# A nanobody against the ATP synthase epsilon chain

The starting design is a nanobody modelled against a strand-rich face of its target, the ATP synthase epsilon chain from Eubacteriales. Nothing here is measured: all structures and outcomes come from computation.

Target: MAEAKIRLRIVTPSKELYNDNADMVIMRGTSGDIGVLKGHQPLTTTLGYGLLKIKNGEKELISTLFGGFVDVQPDVITIITDSAEWLDDIDIKRAEDAKKRAEERLNSKDANIDFLRAELALKRANLRINSKR

Starting binder: QVQLVESGGGLVQAGGSLRLSCAASGFTFSNAYFGWYRQAPGKEREFVAAIHWSRDSTYYADSVKGRFTISRDNAKNTVYLQMNSLKPEDTAVYYCAVFIFGGSPSGRADKYWGQGTQVTVSS

Numbering runs sequentially along each chain, without an antibody scheme. The binder's Tyr33, Phe47, Ala50 and Tyr59 surround target Phe69, while its CDR3 residues Phe99 and Phe101 cover target Val11 and Ile80. Binder Arg55 and Lys43 form salt bridges with target Asp71 and Asp114, respectively.

## Round 1: arginine in place of Tyr33, tyrosine in place of Gly107

Carrying these mutations, the binder is predicted to attach far less firmly. Tyr33 in CDR1 lies against target Phe69, Asp71, Thr78 and Ile80, hydrogen-bonding to Asp71 and Thr78. In CDR3, Gly107's backbone bonds to target Arg9 and Asn19. The variant has no reliable placement, and either mutation could be responsible.

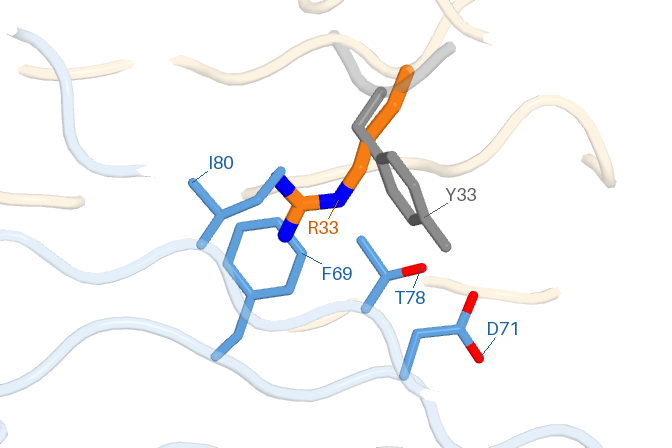
Arginine at 33 on the earlier pose, near Phe69, Asp71, Thr78 and Ile80 (old side chain gray, new orange, target blue). In every panel, a dashed line is a polar contact in that particular model; only those that persist from model to model count as bonds in the text.

## Round 2: asparagine in place of Tyr33

The predicted effect on binding is a large reduction, with no dependable pose. Asparagine can hydrogen-bond, but it is probably too short to cover target Phe69 and Ile80 as the ring does.

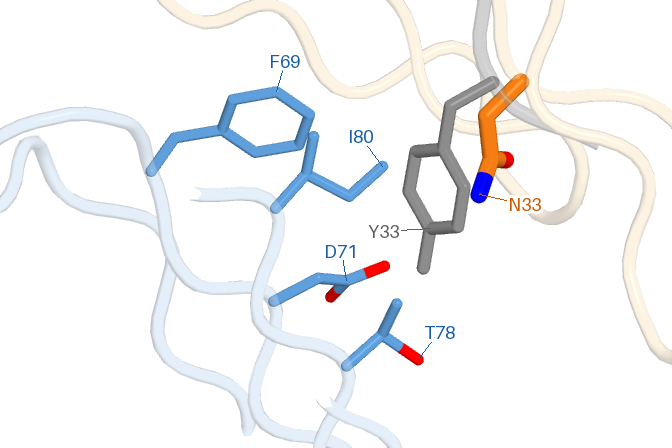
Asparagine at 33 on the earlier pose, near target Phe69, Asp71, Thr78 and Ile80.

## Round 3: tryptophan in place of Ala50, asparagine in place of Thr58

In this CDR2 variant, predicted recognition is far poorer than in the best design so far, and its position is uncertain. Ala50 sits against target Phe69, whereas Thr58 only grazes target Thr44. Crowding by tryptophan is plausible, though not tested separately.

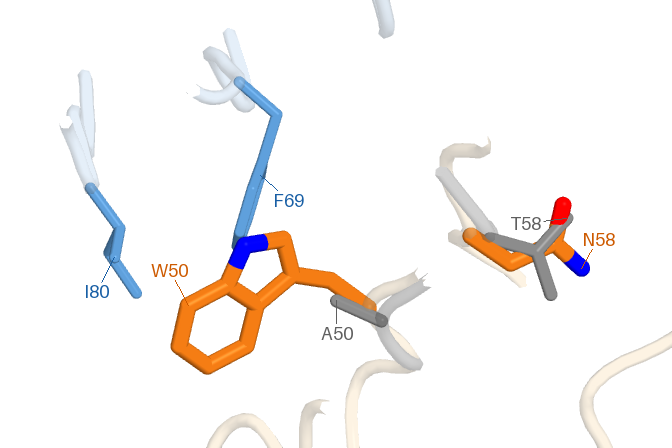
Tryptophan at 50 and asparagine at 58 on the earlier pose, with target Phe69 and Ile80.

## Round 4: proline in place of Phe99

With proline, the binder is expected to attach far less firmly, and no convincing complex emerges. The mutation removes a ring from target Val11 and Ile80 and may also distort the base of CDR3.

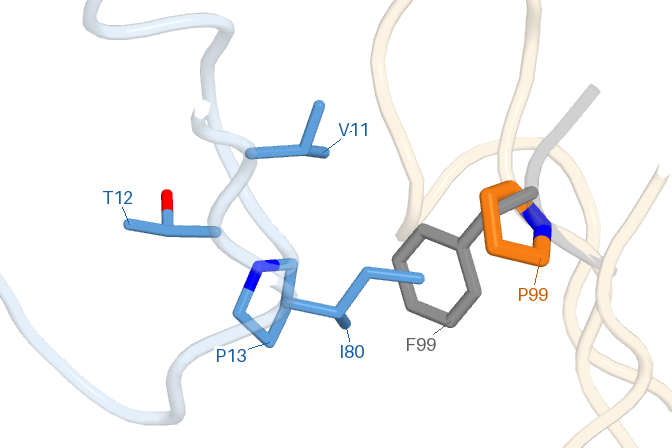
Proline at 99 on the earlier pose, near target Val11, Thr12, Pro13 and Ile80.

## Round 5: tyrosine in place of Arg55, isoleucine in place of Lys111

The computed effect on binding is a reduction. Arg55 in CDR2 pairs with target Asp71 and touches Gln73; Lys111 in CDR3 rests on target Val11, Pro13 and Ser14. Neither uncharged replacement holds a steady contact. The binder shifts, losing its Tyr60 backbone bond to target Thr46 and its Phe101 contact with target Ile80.

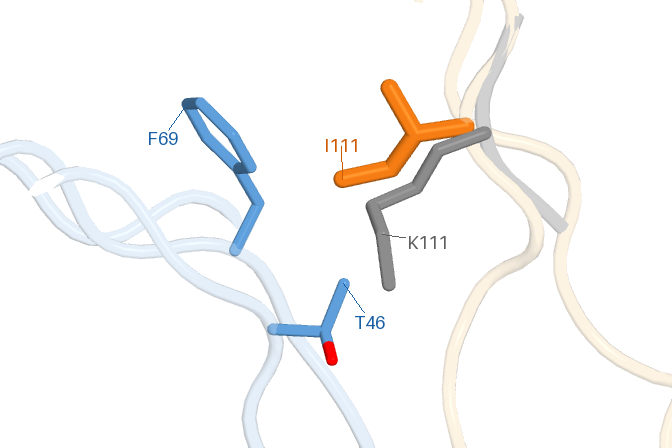
Isoleucine at 111, with the old binder laid onto the new pose, and target Thr46 and Phe69.

## Round 6: leucine in place of Ala50, valine in place of Phe99

Modelled recognition is far poorer, with no trustworthy pose. Both positions stay hydrophobic, so size or shape may be the problem: leucine could crowd target Phe69, or valine could fall short of target Val11 and Ile80.

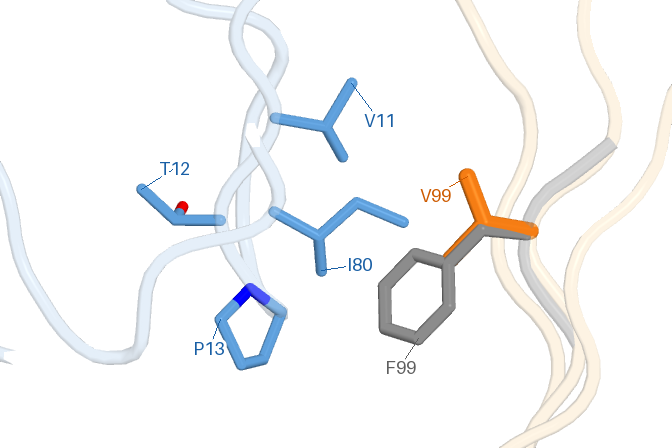
Valine at 99 on the earlier pose, near target Val11, Thr12, Pro13 and Ile80.

## Round 7: lysine in place of Tyr33

Carrying lysine, the binder is predicted to hold far less firmly and finds no clear placement. A positive charge might seem suited to target Asp71, but a flexible chain apparently cannot replace the ring's broad packing.

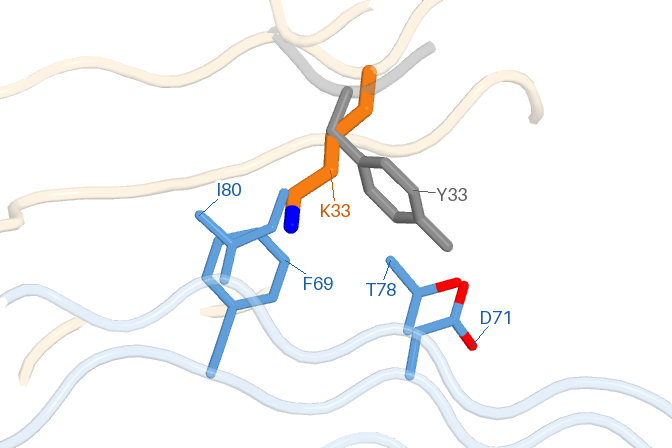
Lysine at 33 on the earlier pose, near target Phe69, Asp71, Thr78 and Ile80.

## Round 8: aspartate in place of Asn31

The predicted effect on binding is an improvement, and this becomes the best design so far. Asn31 in CDR1 has no steady partner; aspartate, similar in size but negative, forms a salt bridge with target Arg9, the likely source of the gain. Elsewhere, binder Ala109 gains a backbone bond to target Glu16, while binder Phe101 leaves target Ile80.

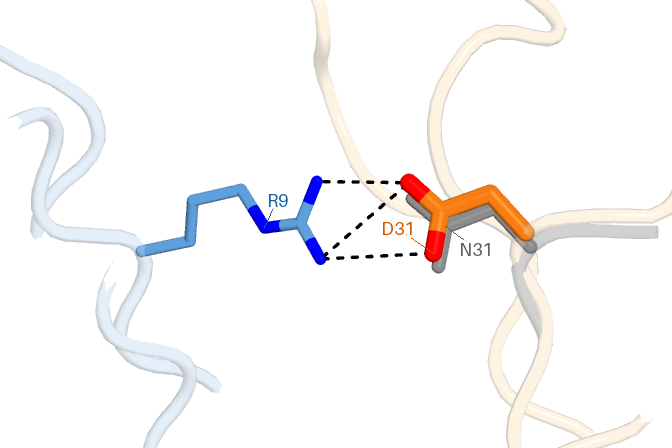
Aspartate replacing asparagine at 31, beside target Arg9.

## Round 9: phenylalanine in place of Tyr33, valine in place of Phe101

In this variant, expected recognition is far poorer, and the pose is unresolved. Phenylalanine lacks the hydroxyl that bonds to target Asp71, while valine removes the ring lying on target Arg9, Val11 and Thr78. Their costs cannot be separated.

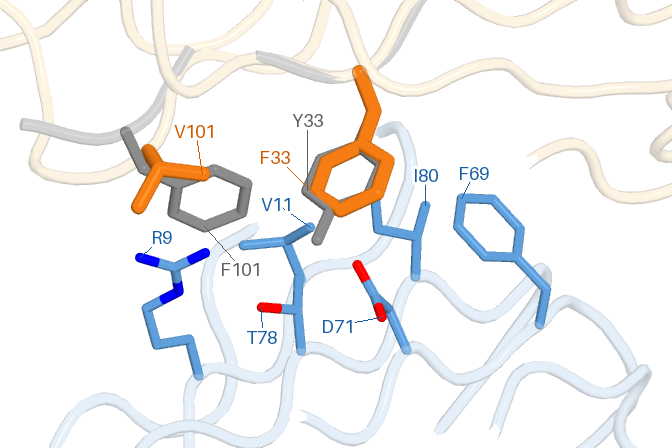
Phenylalanine at 33 and valine at 101 on the earlier pose, with target Arg9, Val11, Phe69, Asp71, Thr78 and Ile80.

## Round 10: proline in place of Tyr59, arginine in place of Lys111

With this pair, the binder is predicted to attach more firmly, and both mutations carry forward. Proline in CDR2 keeps tyrosine's contacts with target Thr44 and Phe69 but gives up Asp71. Arginine, like lysine, touches target Pro13 and Lys15; it leaves Ser14 and hydrogen-bonds to the Pro13 backbone. Binder Ser57 also gains packing and a hydrogen bond with target Thr44. Together, these gains may outweigh the losses.

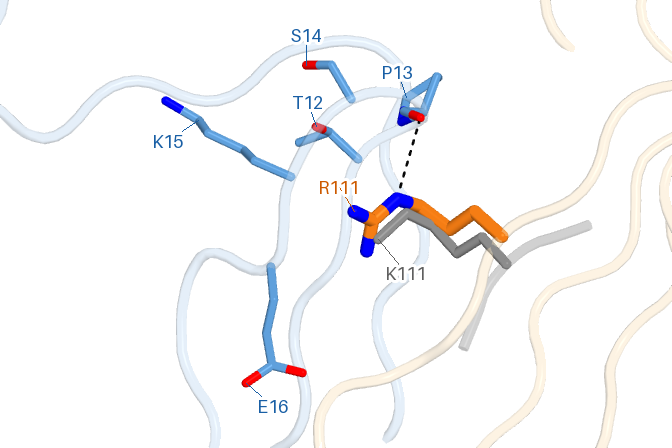
Arginine at 111, near target Thr12, Pro13, Ser14, Lys15 and Glu16.

## Round 11: tyrosine in place of Pro59, valine in place of Phe101, glycine in place of Pro105

The modelled effect on binding is a large reduction, leaving no credible pose. Tyr59 is compatible with earlier complexes, and Pro105 has no steady target contact. Suspicion falls on losing Phe101's packing against target Arg9, Val11, Thr78 and Ile80, although glycine could also loosen CDR3.

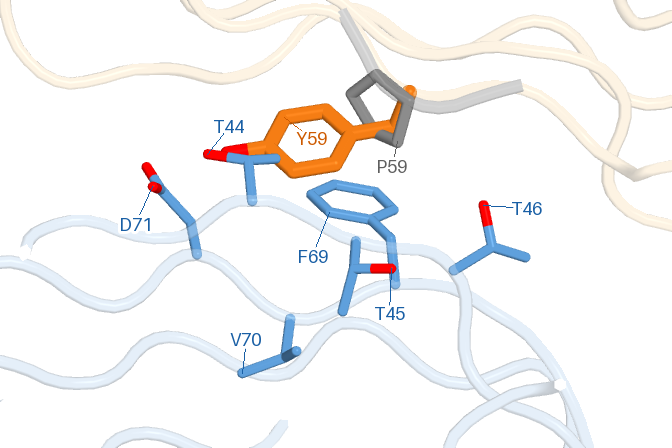
Tyrosine at 59 on the earlier pose, near target Thr44, Thr45, Thr46, Phe69, Val70 and Asp71.

## Round 12: isoleucine in place of Phe99

Predicted recognition is poorer than in the best design so far. Isoleucine still touches target Val11 and Ile80, so the contacts alone do not explain this. The larger, flat ring may fill the space better.

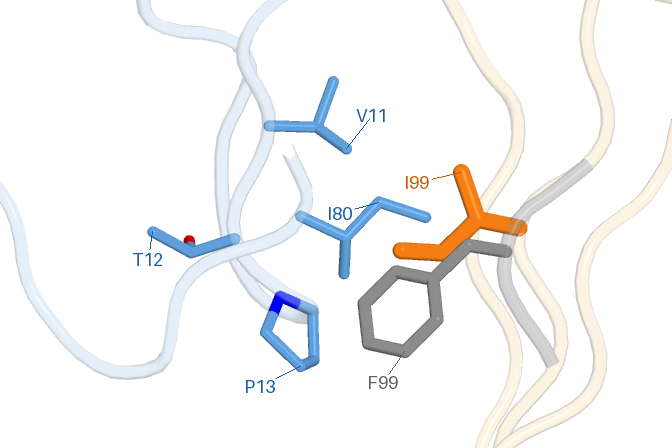
Isoleucine at 99, near target Val11, Thr12, Pro13 and Ile80.

## Round 13: asparagine in place of Asp31, lysine in place of Arg111

Carrying these reversions, the binder is expected to attach far less firmly. The salt bridge to target Arg9 disappears, and the pose shifts, with Lys111 pairing with target Asp71 far from Arg111's site at Pro13. Binder Tyr33 loses target Thr78, and binder Lys43 loses target Asp114. A new salt bridge need not mean a better interface.

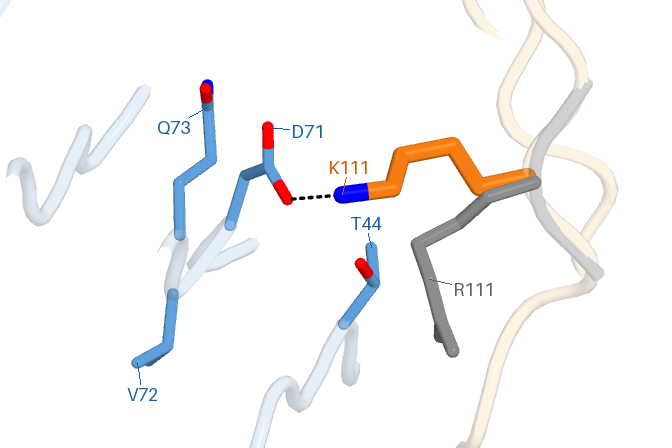
Lysine at 111, with the old binder laid onto the new pose, and target Thr44, Asp71, Val72 and Gln73.

## Round 14: serine in place of Phe29, alanine in place of Ser57, lysine in place of Asp110

The computed effect on binding is an improvement, and all three mutations are kept. Positions 29 in CDR1 and 110 in CDR3 make no steady target contact before or after. Alanine in CDR2 still rests on target Thr44 but loses serine's hydrogen bond. The contacts leave this gain unexplained.

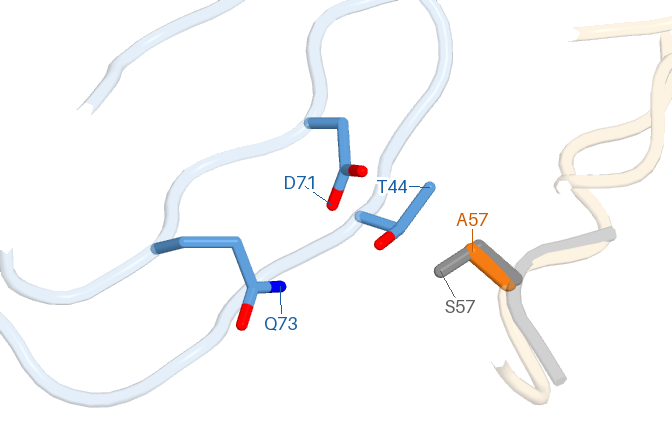
Alanine at 57, with target Thr44, Asp71 and Gln73.

## Round 15: tyrosine in place of Pro59, proline in place of Arg111

In this variant, predicted recognition is poorer. Tyrosine regains its hydrogen bond to target Asp71, while Pro111 keeps target Pro13 but loses Lys15. Binder Ala57 leaves target Thr44, and the backbone bonds from binder Gly42 and Tyr60 to target Arg117 and Thr46 vanish. These scattered losses probably outweigh the recovered bond.

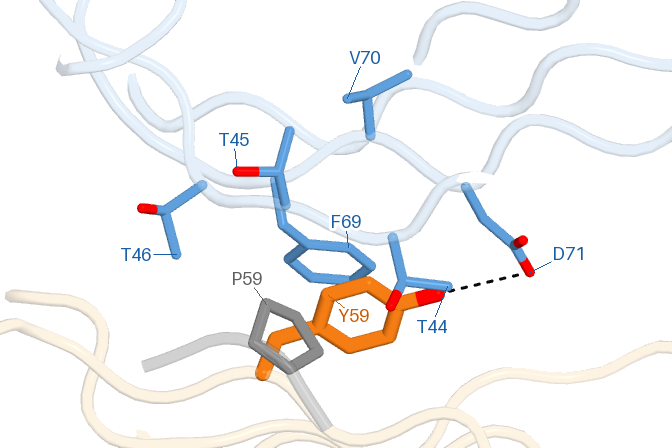
Tyrosine at 59, near target Thr44, Thr45, Thr46, Phe69, Val70 and Asp71.

## Round 16: threonine in place of Tyr33, tyrosine in place of Arg55, isoleucine in place of Gly107

With these mutations, the binder is predicted to attach far less firmly and has no settled pose. They remove the ring on target Phe69 and the charge paired with target Asp71, and add bulk where the binder's backbone meets target Asn19. Any of these could contribute.

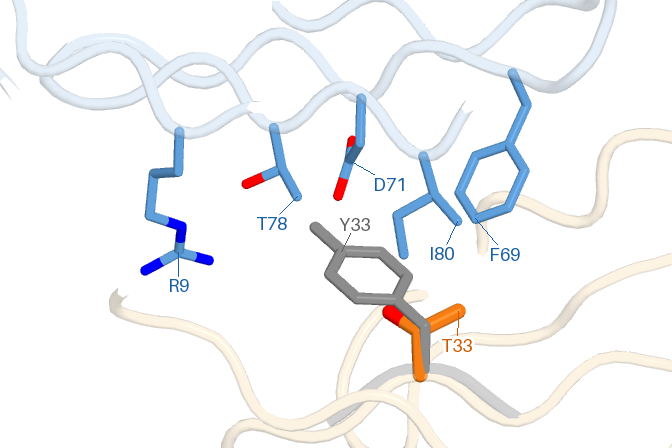
Threonine at 33 on the earlier pose, with target Arg9, Phe69, Asp71, Thr78 and Ile80.

## What this target wants

The best design comes from round 14, with Ser29, Asp31, Ala57, Pro59, Lys110 and Arg111. It is predicted to bind far better than the start, with a confidently modelled interface.

Final binder: QVQLVESGGGLVQAGGSLRLSCAASGFTSSDAYFGWYRQAPGKEREFVAAIHWSRDATPYADSVKGRFTISRDNAKNTVYLQMNSLKPEDTAVYYCAVFIFGGSPSGRAKRYWGQGTQVTVSS

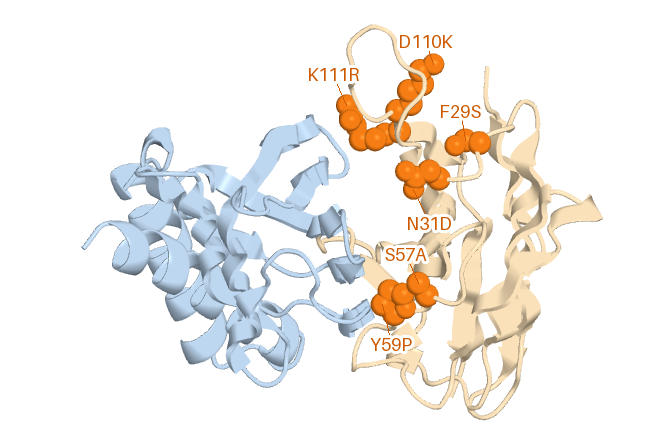
The final complex, with the target pale blue, the binder pale orange and side chains differing from the start as orange spheres.

The predictions favor aromatic packing at the center: binder Tyr33 against target Phe69, Asp71 and Ile80, and binder Phe99 on target Val11 and Ile80. Around this they favor a negative side chain at binder position 31, facing target Arg9. The final binder's framework adds salt bridges from Lys43 and Glu44 to the target's helical Asp114 and Arg124, respectively.

With less certainty, because these positions change only alongside others, the predictions favor a ring at binder position 101, small residues at 50 and 107, arginine at 55 facing target Asp71, and proline at 59 together with arginine at 111. They disfavor trading Tyr33 for a short polar or positively charged side chain, or Phe99 for a smaller one, even if it is hydrophobic.